# Designing a minibinder against a stress-response A/B barrel protein

The target is a stress-response A/B barrel domain-containing protein from Planctomycetia.

Target sequence: MIEHTVTFRLKPNLKPEVANDFLQVASELANIQGVREFAIRRQVSPKCAHAFGITMKFASQAEYDHYSSHPLHEAFVKNYWLTHVEDFQEADFQPLEARNRT

Starting binder: QRAERPFTPQEEALKRALESMEDPTQRRLALSYFESLRSRSPEARRRALRMYAEFFAEVAERPGGSLSPEAREFRDRYAQ

In silico complex, binder last:
């Protein structure tokens, strides 16, 4: 099981309706085959300036690769990610082997 | 370990185009996504090249839009 995570902040000059559209289109990534436990969340820590987090899981690298190359994902990167994001941090995880019994 | 494939000359041209982006945030976002392709299938790489080619074409078509020399070189290589 692979967990893909990204925290991010949107550009400060986006109108509220544009920011809402970004989040709505991002939520549609959950519909890509192989995406599990998709969530968009609001940051609550004062220690991080990234207002949002997106998380999802994949059963395998192959499902993750399918997500990365999917037309919906490519369209999201081109039309939203590259132009609306002010800052971001990506982190991908898998269980530690000593405790990974799946 | 790292199951990476070397980038082709066309993919290296894309990397230079992305490095030439003026907006530092956009540049970092684009390069981060691009670098993830080192461990992806050839098919995933081809789709990403198409996505970036379309992105640059849209930039060039906007009023007052222009491409850096590196972005123009990538576009020209991709079109052939």
């Amino acid at each position: 099981m692979i967990e893909h995570t990204v925290t991010f902040r949107l550009k400060p000059n986006l109108k509220p309706e544009v920011a809402n559209d970004f989040l709505q289109v991002a939520s549609e990534l959950a519909n890509i085959q192989g995406v599990r436990e998709f969530a968009i969340r609001r940051q609550v820590s004062p220690k991080c300036a990234h207002a949002f987090g997106i998380t999802m899981k994949f059963a395998s690298q192959a499902e993750y690769d399918h997500y990365s190359s999917h037309p919906l994902h490519e369209a999201f990167v081109k039309n939203y990610w590259l132009t609306h994001v002010e800052d971001f941090q990506e982190a991908d995880f898998q269980p530690l082997e000593a405790r990974n019994r799946t | 370990q790292r199951a990476e494939r070397p980038f082709t000359p066309q993919e290296e041209a894309l990397k230079r185009a992305l490095e030439s982006m003026e907006d530092p945030t956009q540049r970092r976002l684009a390069l981060s996504y691009f670098e993830s392709l080192r461990s992806r299938s050839p098919e995933a790489r081809r789709r990403a090249l198409r996505m970036y080619a379309e992105f640059f074409a849209e930039v060039a078509e906007r009023p007052g839009g222009s491409l850096s020399p590196e972005a123009r070189e990538f576009r020209d290589r991709y079109a052939q």

However plausible they look, the structures and binding effects described here are computed, not measured.

## Trial 1

Q: Binder Ala30, in helix 2, only grazes target Leu82. What does Ala30Phe do to the starting design?

A: Computed binding goes down sharply, and the mutation is dropped. No reliable complex emerges, which suggests there is too little room here for an aromatic ring.

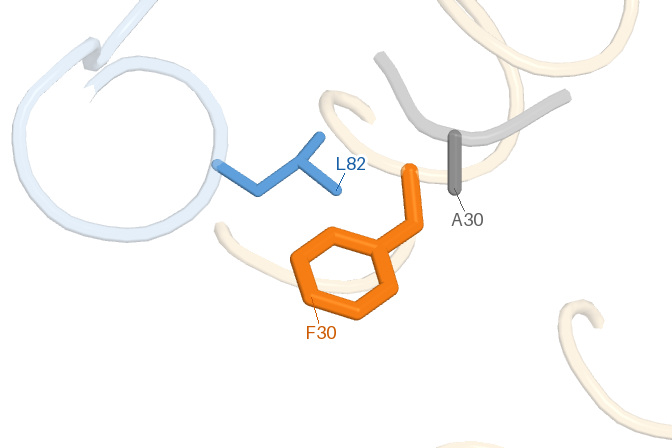
Ala30Phe beside target Leu82, with the old side chain in gray, the new one in orange and the target in blue. Only one of the repeated predictions is pictured each time, with dashes for its possible hydrogen bonds; the discussion ignores those that don't recur across predictions.

## Trial 2

Q: Binder Glu54, in helix 3, rests against target Lys78. How does Glu54Ser fare?

A: Predicted affinity decreases, so Glu54 stays. Serine hydrogen-bonds to Lys78, but binder Tyr33 loses its bond to the backbone of target Ser68. Glutamate's length and negative charge probably suit the lysine better.

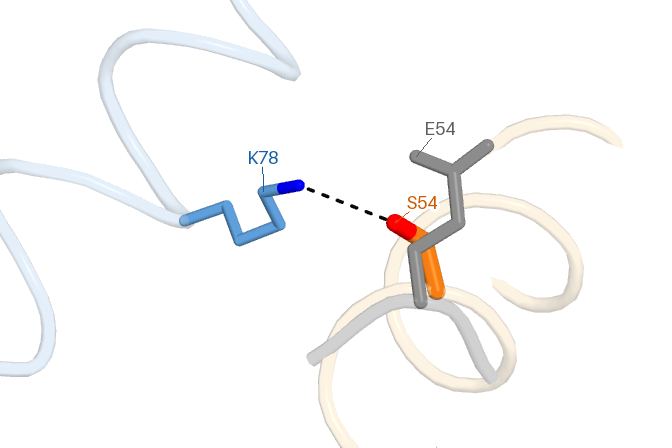
Glu54Ser with target Lys78.

## Trial 3

Q: In helix 2, binder Thr25 lies against target Glu86 and hydrogen-bonds to its backbone. What follows from Thr25Leu?

A: The variant is a much poorer predicted binder and is set aside. Its placement on the target is uncertain, perhaps because leucine adds bulk and removes the hydrogen-bonding hydroxyl.

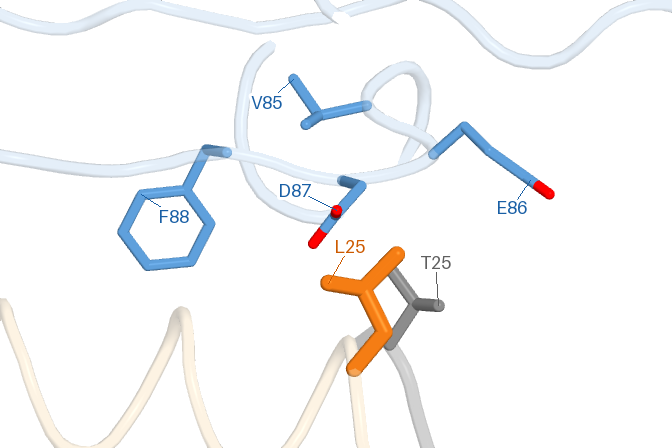
Thr25Leu with target Val85, Glu86, Asp87 and Phe88.

## Trial 4

Q: Binder Glu58, in helix 3, forms a salt bridge with target Lys78. What is the effect of Glu58Gly?

A: It is predicted to diminish binding and is not kept. Glycine makes no lasting contact. Binder Glu54 takes over the bridge to Lys78, while binder Arg40 loses its own to target Asp65. The missing charge and glycine's weak helix preference may both contribute.

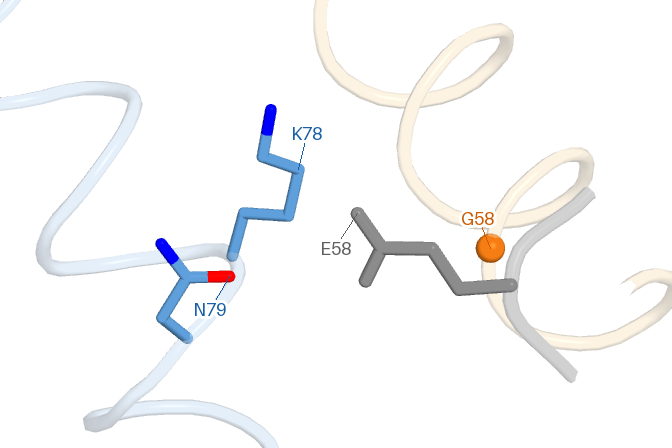
Glu58Gly with target Lys78 and Asn79.

## Trial 5

Q: From helix 3, binder Phe55 presses against target Lys78 and Leu82. How does Phe55Leu compare?

A: Computed binding goes down, and Phe55 is retained. The modelled complex is too uncertain to show contacts, but leucine may fill this space less fully than the broad ring.

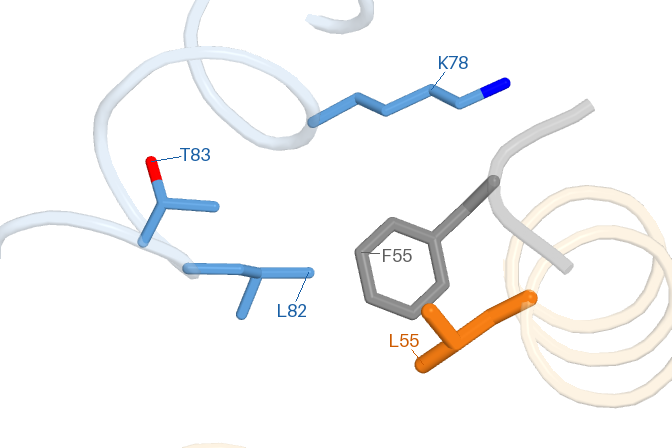
Phe55Leu with target Lys78, Leu82 and Thr83.

## Trial 6

Q: Binder Thr25 still touches target Glu86 and bonds to its backbone. What happens with Thr25Ser?

A: Predicted affinity increases, making this the current lead. Serine hydrogen-bonds to the Glu86 side chain. Binder Arg2, Arg28 and Arg40 gain salt bridges to target Asp65, Glu86 and Glu90, respectively, although some contacts go, including the bridge from binder Asp23 to target Lys11. Keeping the hydroxyl without the methyl group may let the helix settle better against the target's strand.

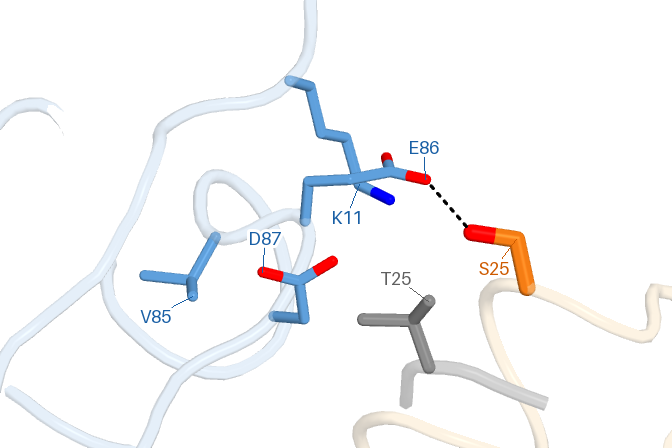
Thr25Ser with target Lys11, Val85, Glu86 and Asp87.

## Trial 7

Q: Binder Ala44, in helix 3, sits against target Ser68 and Ser69. What does Ala44Arg do to the current lead?

A: Predicted affinity decreases steeply, so alanine remains. No dependable binding arrangement is found. A long, charged side chain probably cannot fit where the two helices meet.

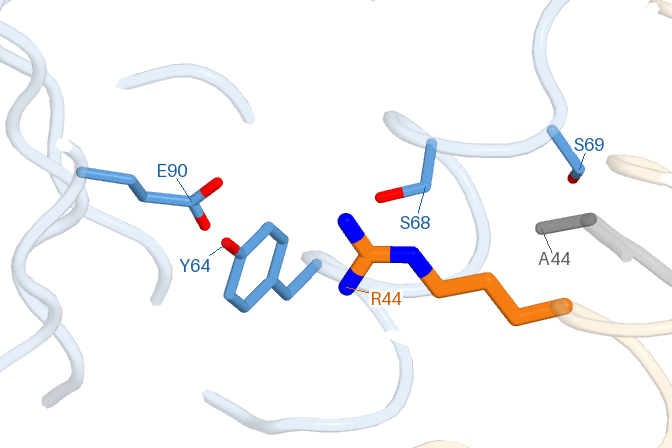
Ala44Arg with target Tyr64, Ser68, Ser69 and Glu90.

## Trial 8

Q: Binder Leu29, in helix 2, nestles among target Leu82, Val85 and Phe88. How does Leu29Met turn out?

A: This is a poorer predicted binder, and Leu29 stays. Methionine touches the same residues plus target Trp81. Other contacts shift, and binder Ser25 and Arg28 lose their polar bonds to target Glu86, as does binder Arg40 to target Glu90. The longer chain may nudge the binder away from those partners.

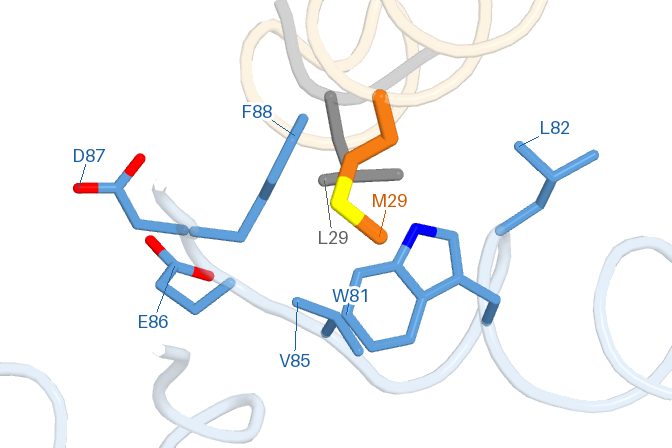
Leu29Met among target Trp81, Leu82, Val85 and Phe88.

## Trial 9

Q: Binder Phe34, in helix 2, has no persistent contact with the target. What comes of Phe34Leu?

A: Computed binding goes up, and the mutation joins Thr25Ser in the current lead. Leucine makes no lasting target contact either, so the contacts do not explain the gain. Better packing within the binder is one possibility.

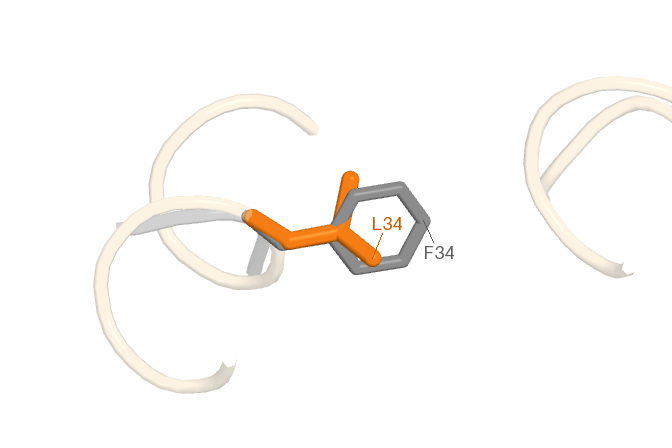
Phe34Leu, with no target residue near enough to draw.

## Trial 10

Q: Binder Ala30 lightly brushes target Leu82. What is the result of Ala30Ser?

A: The mutation is predicted to diminish binding greatly and is discarded. Serine brushes Leu82 too, but salt bridges rearrange, and binder Ser32 and Tyr33 lose their packing against target Phe88 and Val77, respectively. A polar group that favors helices less than alanine may unsettle helix 2.

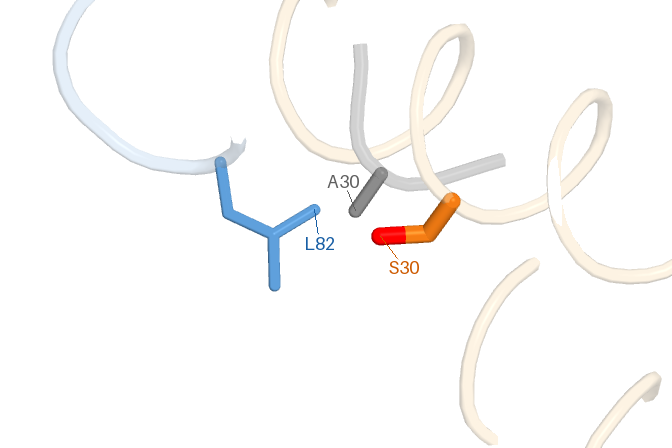
Ala30Ser with target Leu82.

## Trial 11

Q: Ala30Gly removes the binder methyl group that skims target Leu82. How does the design respond?

A: Computed binding goes down, so Ala30 is kept. Glycine has no stable target contact. Although new polar contacts form elsewhere, binder Leu29 parts from target Trp81, and binder Arg28 nears the like-charged target Arg9. Alanine seems to offer a useful mix of small size, nonpolar character and helix stability.

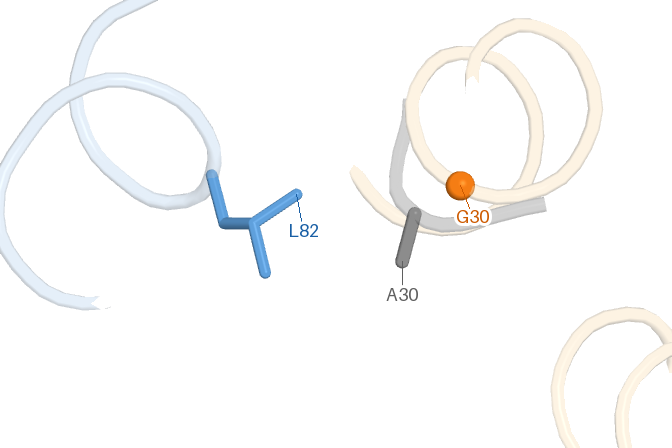
Ala30Gly with target Leu82.

## Trial 12

Q: Binder Arg40, in the loop between helices 2 and 3, forms a salt bridge with target Glu90. What does Arg40Lys do?

A: It is predicted to boost binding and enters the current lead. Lysine keeps the bridge and also leans on target Tyr64. Its slimmer tip probably fits better, apparently outweighing a new closeness between the negative charges of binder Glu54 and target Glu74.

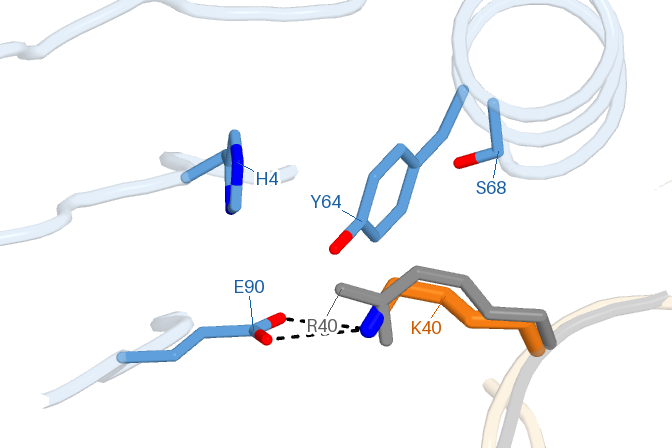
Arg40Lys with target His4, Tyr64, Ser68 and Glu90.

## Trial 13

Q: In helix 3, binder Arg47 lies against target Ser69, hydrogen-bonds to its backbone and pairs with target Glu74. How does Arg47Tyr fare?

A: Predicted affinity decreases greatly, and Arg47 stays. Tyrosine keeps only the packing against Ser69. Binder Phe55 and Glu58 gain packing with target Lys78, but this seemingly cannot replace the lost hydrogen bond and salt bridge.

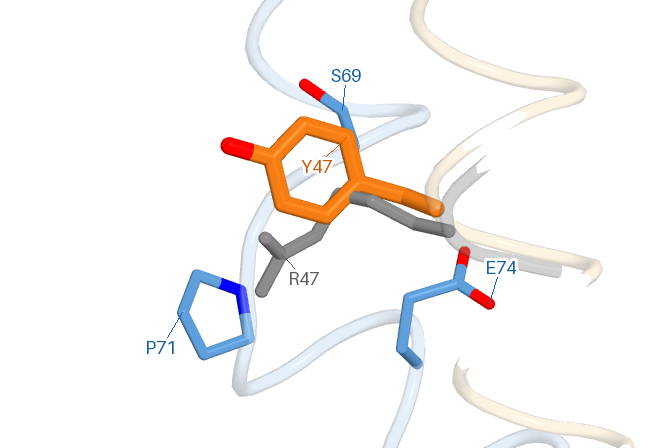
Arg47Tyr with target Ser69, Pro71 and Glu74.

## Trial 14

Q: In the current lead, binder Ser25 hydrogen-bonds to target Lys11 and Glu86. What follows from Ser25Lys?

A: The result is a poorer predicted binder, so serine remains. Lysine forms a salt bridge with Glu86 but gives up the bond to Lys11. A small hydroxyl can probably serve both oppositely charged neighbors, whereas a positive charge suits only the glutamate.

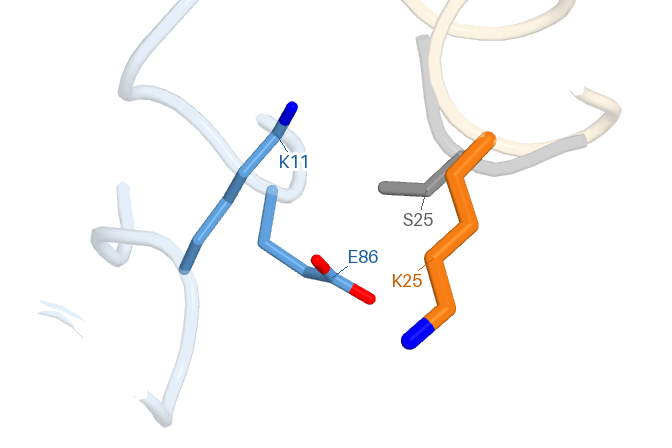
Ser25Lys with target Lys11 and Glu86.

## Trial 15

Q: Binder Met51, in helix 3, lies along target Glu74, Val77, Lys78 and Leu82. What happens with Met51Arg?

A: Computed binding goes down steeply, and the mutation is rejected. The variant cannot be placed reliably on the target. Despite the nearby glutamate, this site likely needs a nonpolar side chain, and target Lys78 may repel arginine.

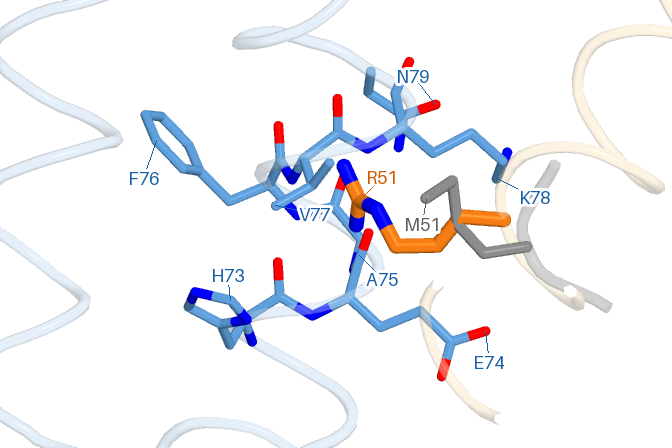
Met51Arg overlaid on the earlier design's pose, with target Glu74, Val77, Lys78 and their neighbors.

## Trial 16

Q: Binder Glu70, in helix 4, makes no sustained target contact. What is the effect of Glu70Gln?

A: Predicted affinity is essentially unchanged, and the current lead stands. Glutamine does not engage the target either, which probably explains the result. Binder Glu54 moves away from target Glu74 without evident benefit.

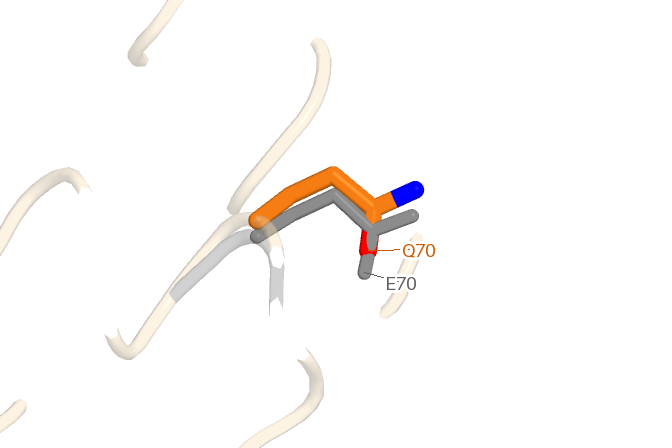
Glu70Gln, with no target residue close enough to show.

## Trial 17

Q: Binder Ala44 remains in contact with target Ser68 and Ser69. How does Ala44Leu compare?

A: It gives a far poorer predicted binder and is dropped. Leucine touches only Ser68, and binder Ser41, Glu43 and Glu54 lose packing against target Asp65, Ser69 and Lys78, respectively, though some polar contacts form. Since arginine also fares badly here, bulk is the likely problem.

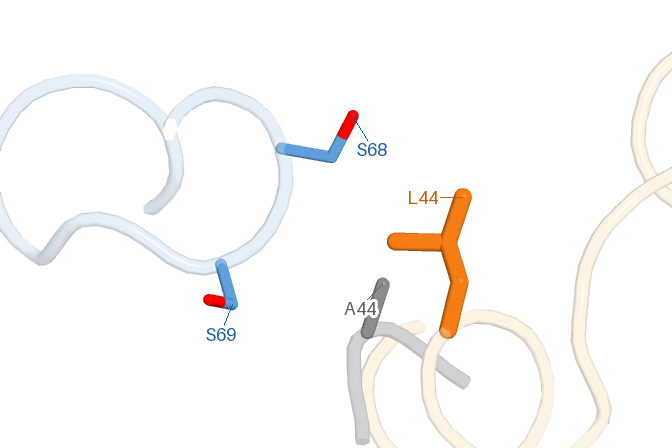
Ala44Leu with target Ser68 and Ser69.

## Trial 18

Q: Gln1, at the binder's N-terminus, just reaches target Gln61. What comes of Gln1His?

A: Computed binding holds about level, so the mutation is not adopted. Histidine grazes target Gln61 and Gln94, and binder Tyr33 gains contact with target Phe88. Such light touches from a chain end probably count for little.

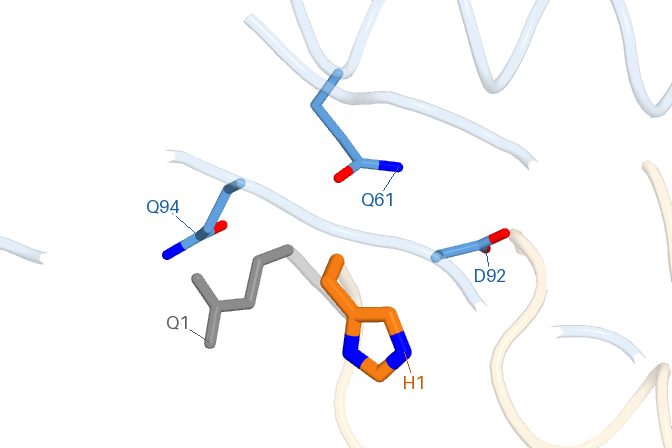
Gln1His with target Gln61, Asp92 and Gln94.

## Trial 19

Q: Binder Lys40 leans on target Tyr64 and pairs with target Glu90. What does Lys40Asn do?

A: It is predicted to diminish binding severely, and Lys40 stays. No trustworthy complex results. Asparagine, short and neutral, cannot form the salt bridge that arginine and lysine both make, which likely accounts for the loss.

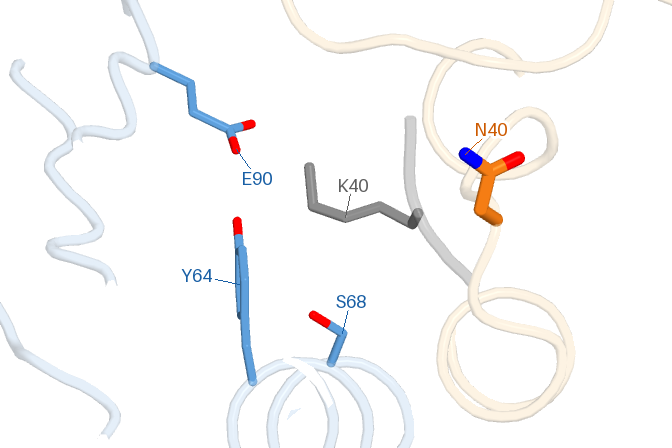
Lys40Asn overlaid on the earlier design's pose, with target Tyr64, Ser68 and Glu90.

## What this target wants from a binder

The best design carries Thr25Ser/Phe34Leu/Arg40Lys and is a far better predicted binder than the start.

Final binder: QRAERPFTPQEEALKRALESMEDPSQRRLALSYLESLRSKSPEARRRALRMYAEFFAEVAERPGGSLSPEAREFRDRYAQ

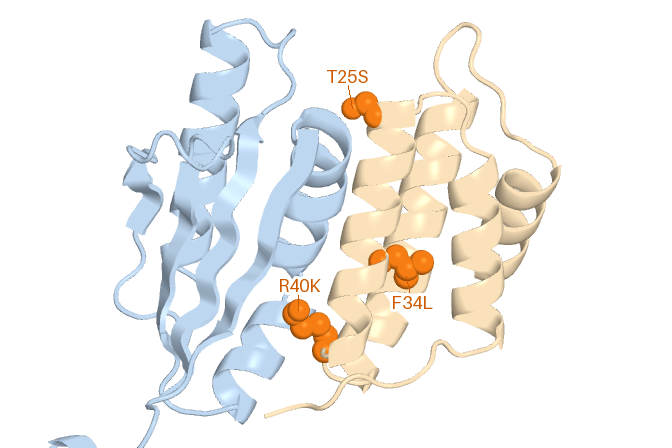
The whole final complex, with the target in pale blue, the binder in pale orange and the Thr25Ser/Phe34Leu/Arg40Lys side chains as orange spheres.

The predictions favor a nonpolar center built from binder helices 2 and 3. Binder Leu29 covers target Trp81, Leu82, Val85 and Phe88, while binder Tyr33, Met51, Tyr52 and Phe55 gather around target Leu82. Leucine is preferred to methionine at binder position 29, methionine to arginine at 51, and phenylalanine to leucine at 55.

Around that center, they favor polar side chains of matching reach and charge. The binder does best with a small hydroxyl at 25 for target Lys11 and Glu86, lysine at 40 for target Tyr64 and Glu90, arginine at 47 for target Ser69 and Glu74, and glutamates at 54 and 58 for target Lys78. Alanine is the preferred residue among those tried at binder positions 30 and 44, and leucine at 34 helps without a lasting target contact.

The predictions argue against bulk at binder positions 25, 30 and 44, serine or glycine at 30, a positive charge at 51, and removing the charge at 40, 47, 54 or 58. A new contact at the mutated position is not enough in itself, because it can come at the cost of others across the interface.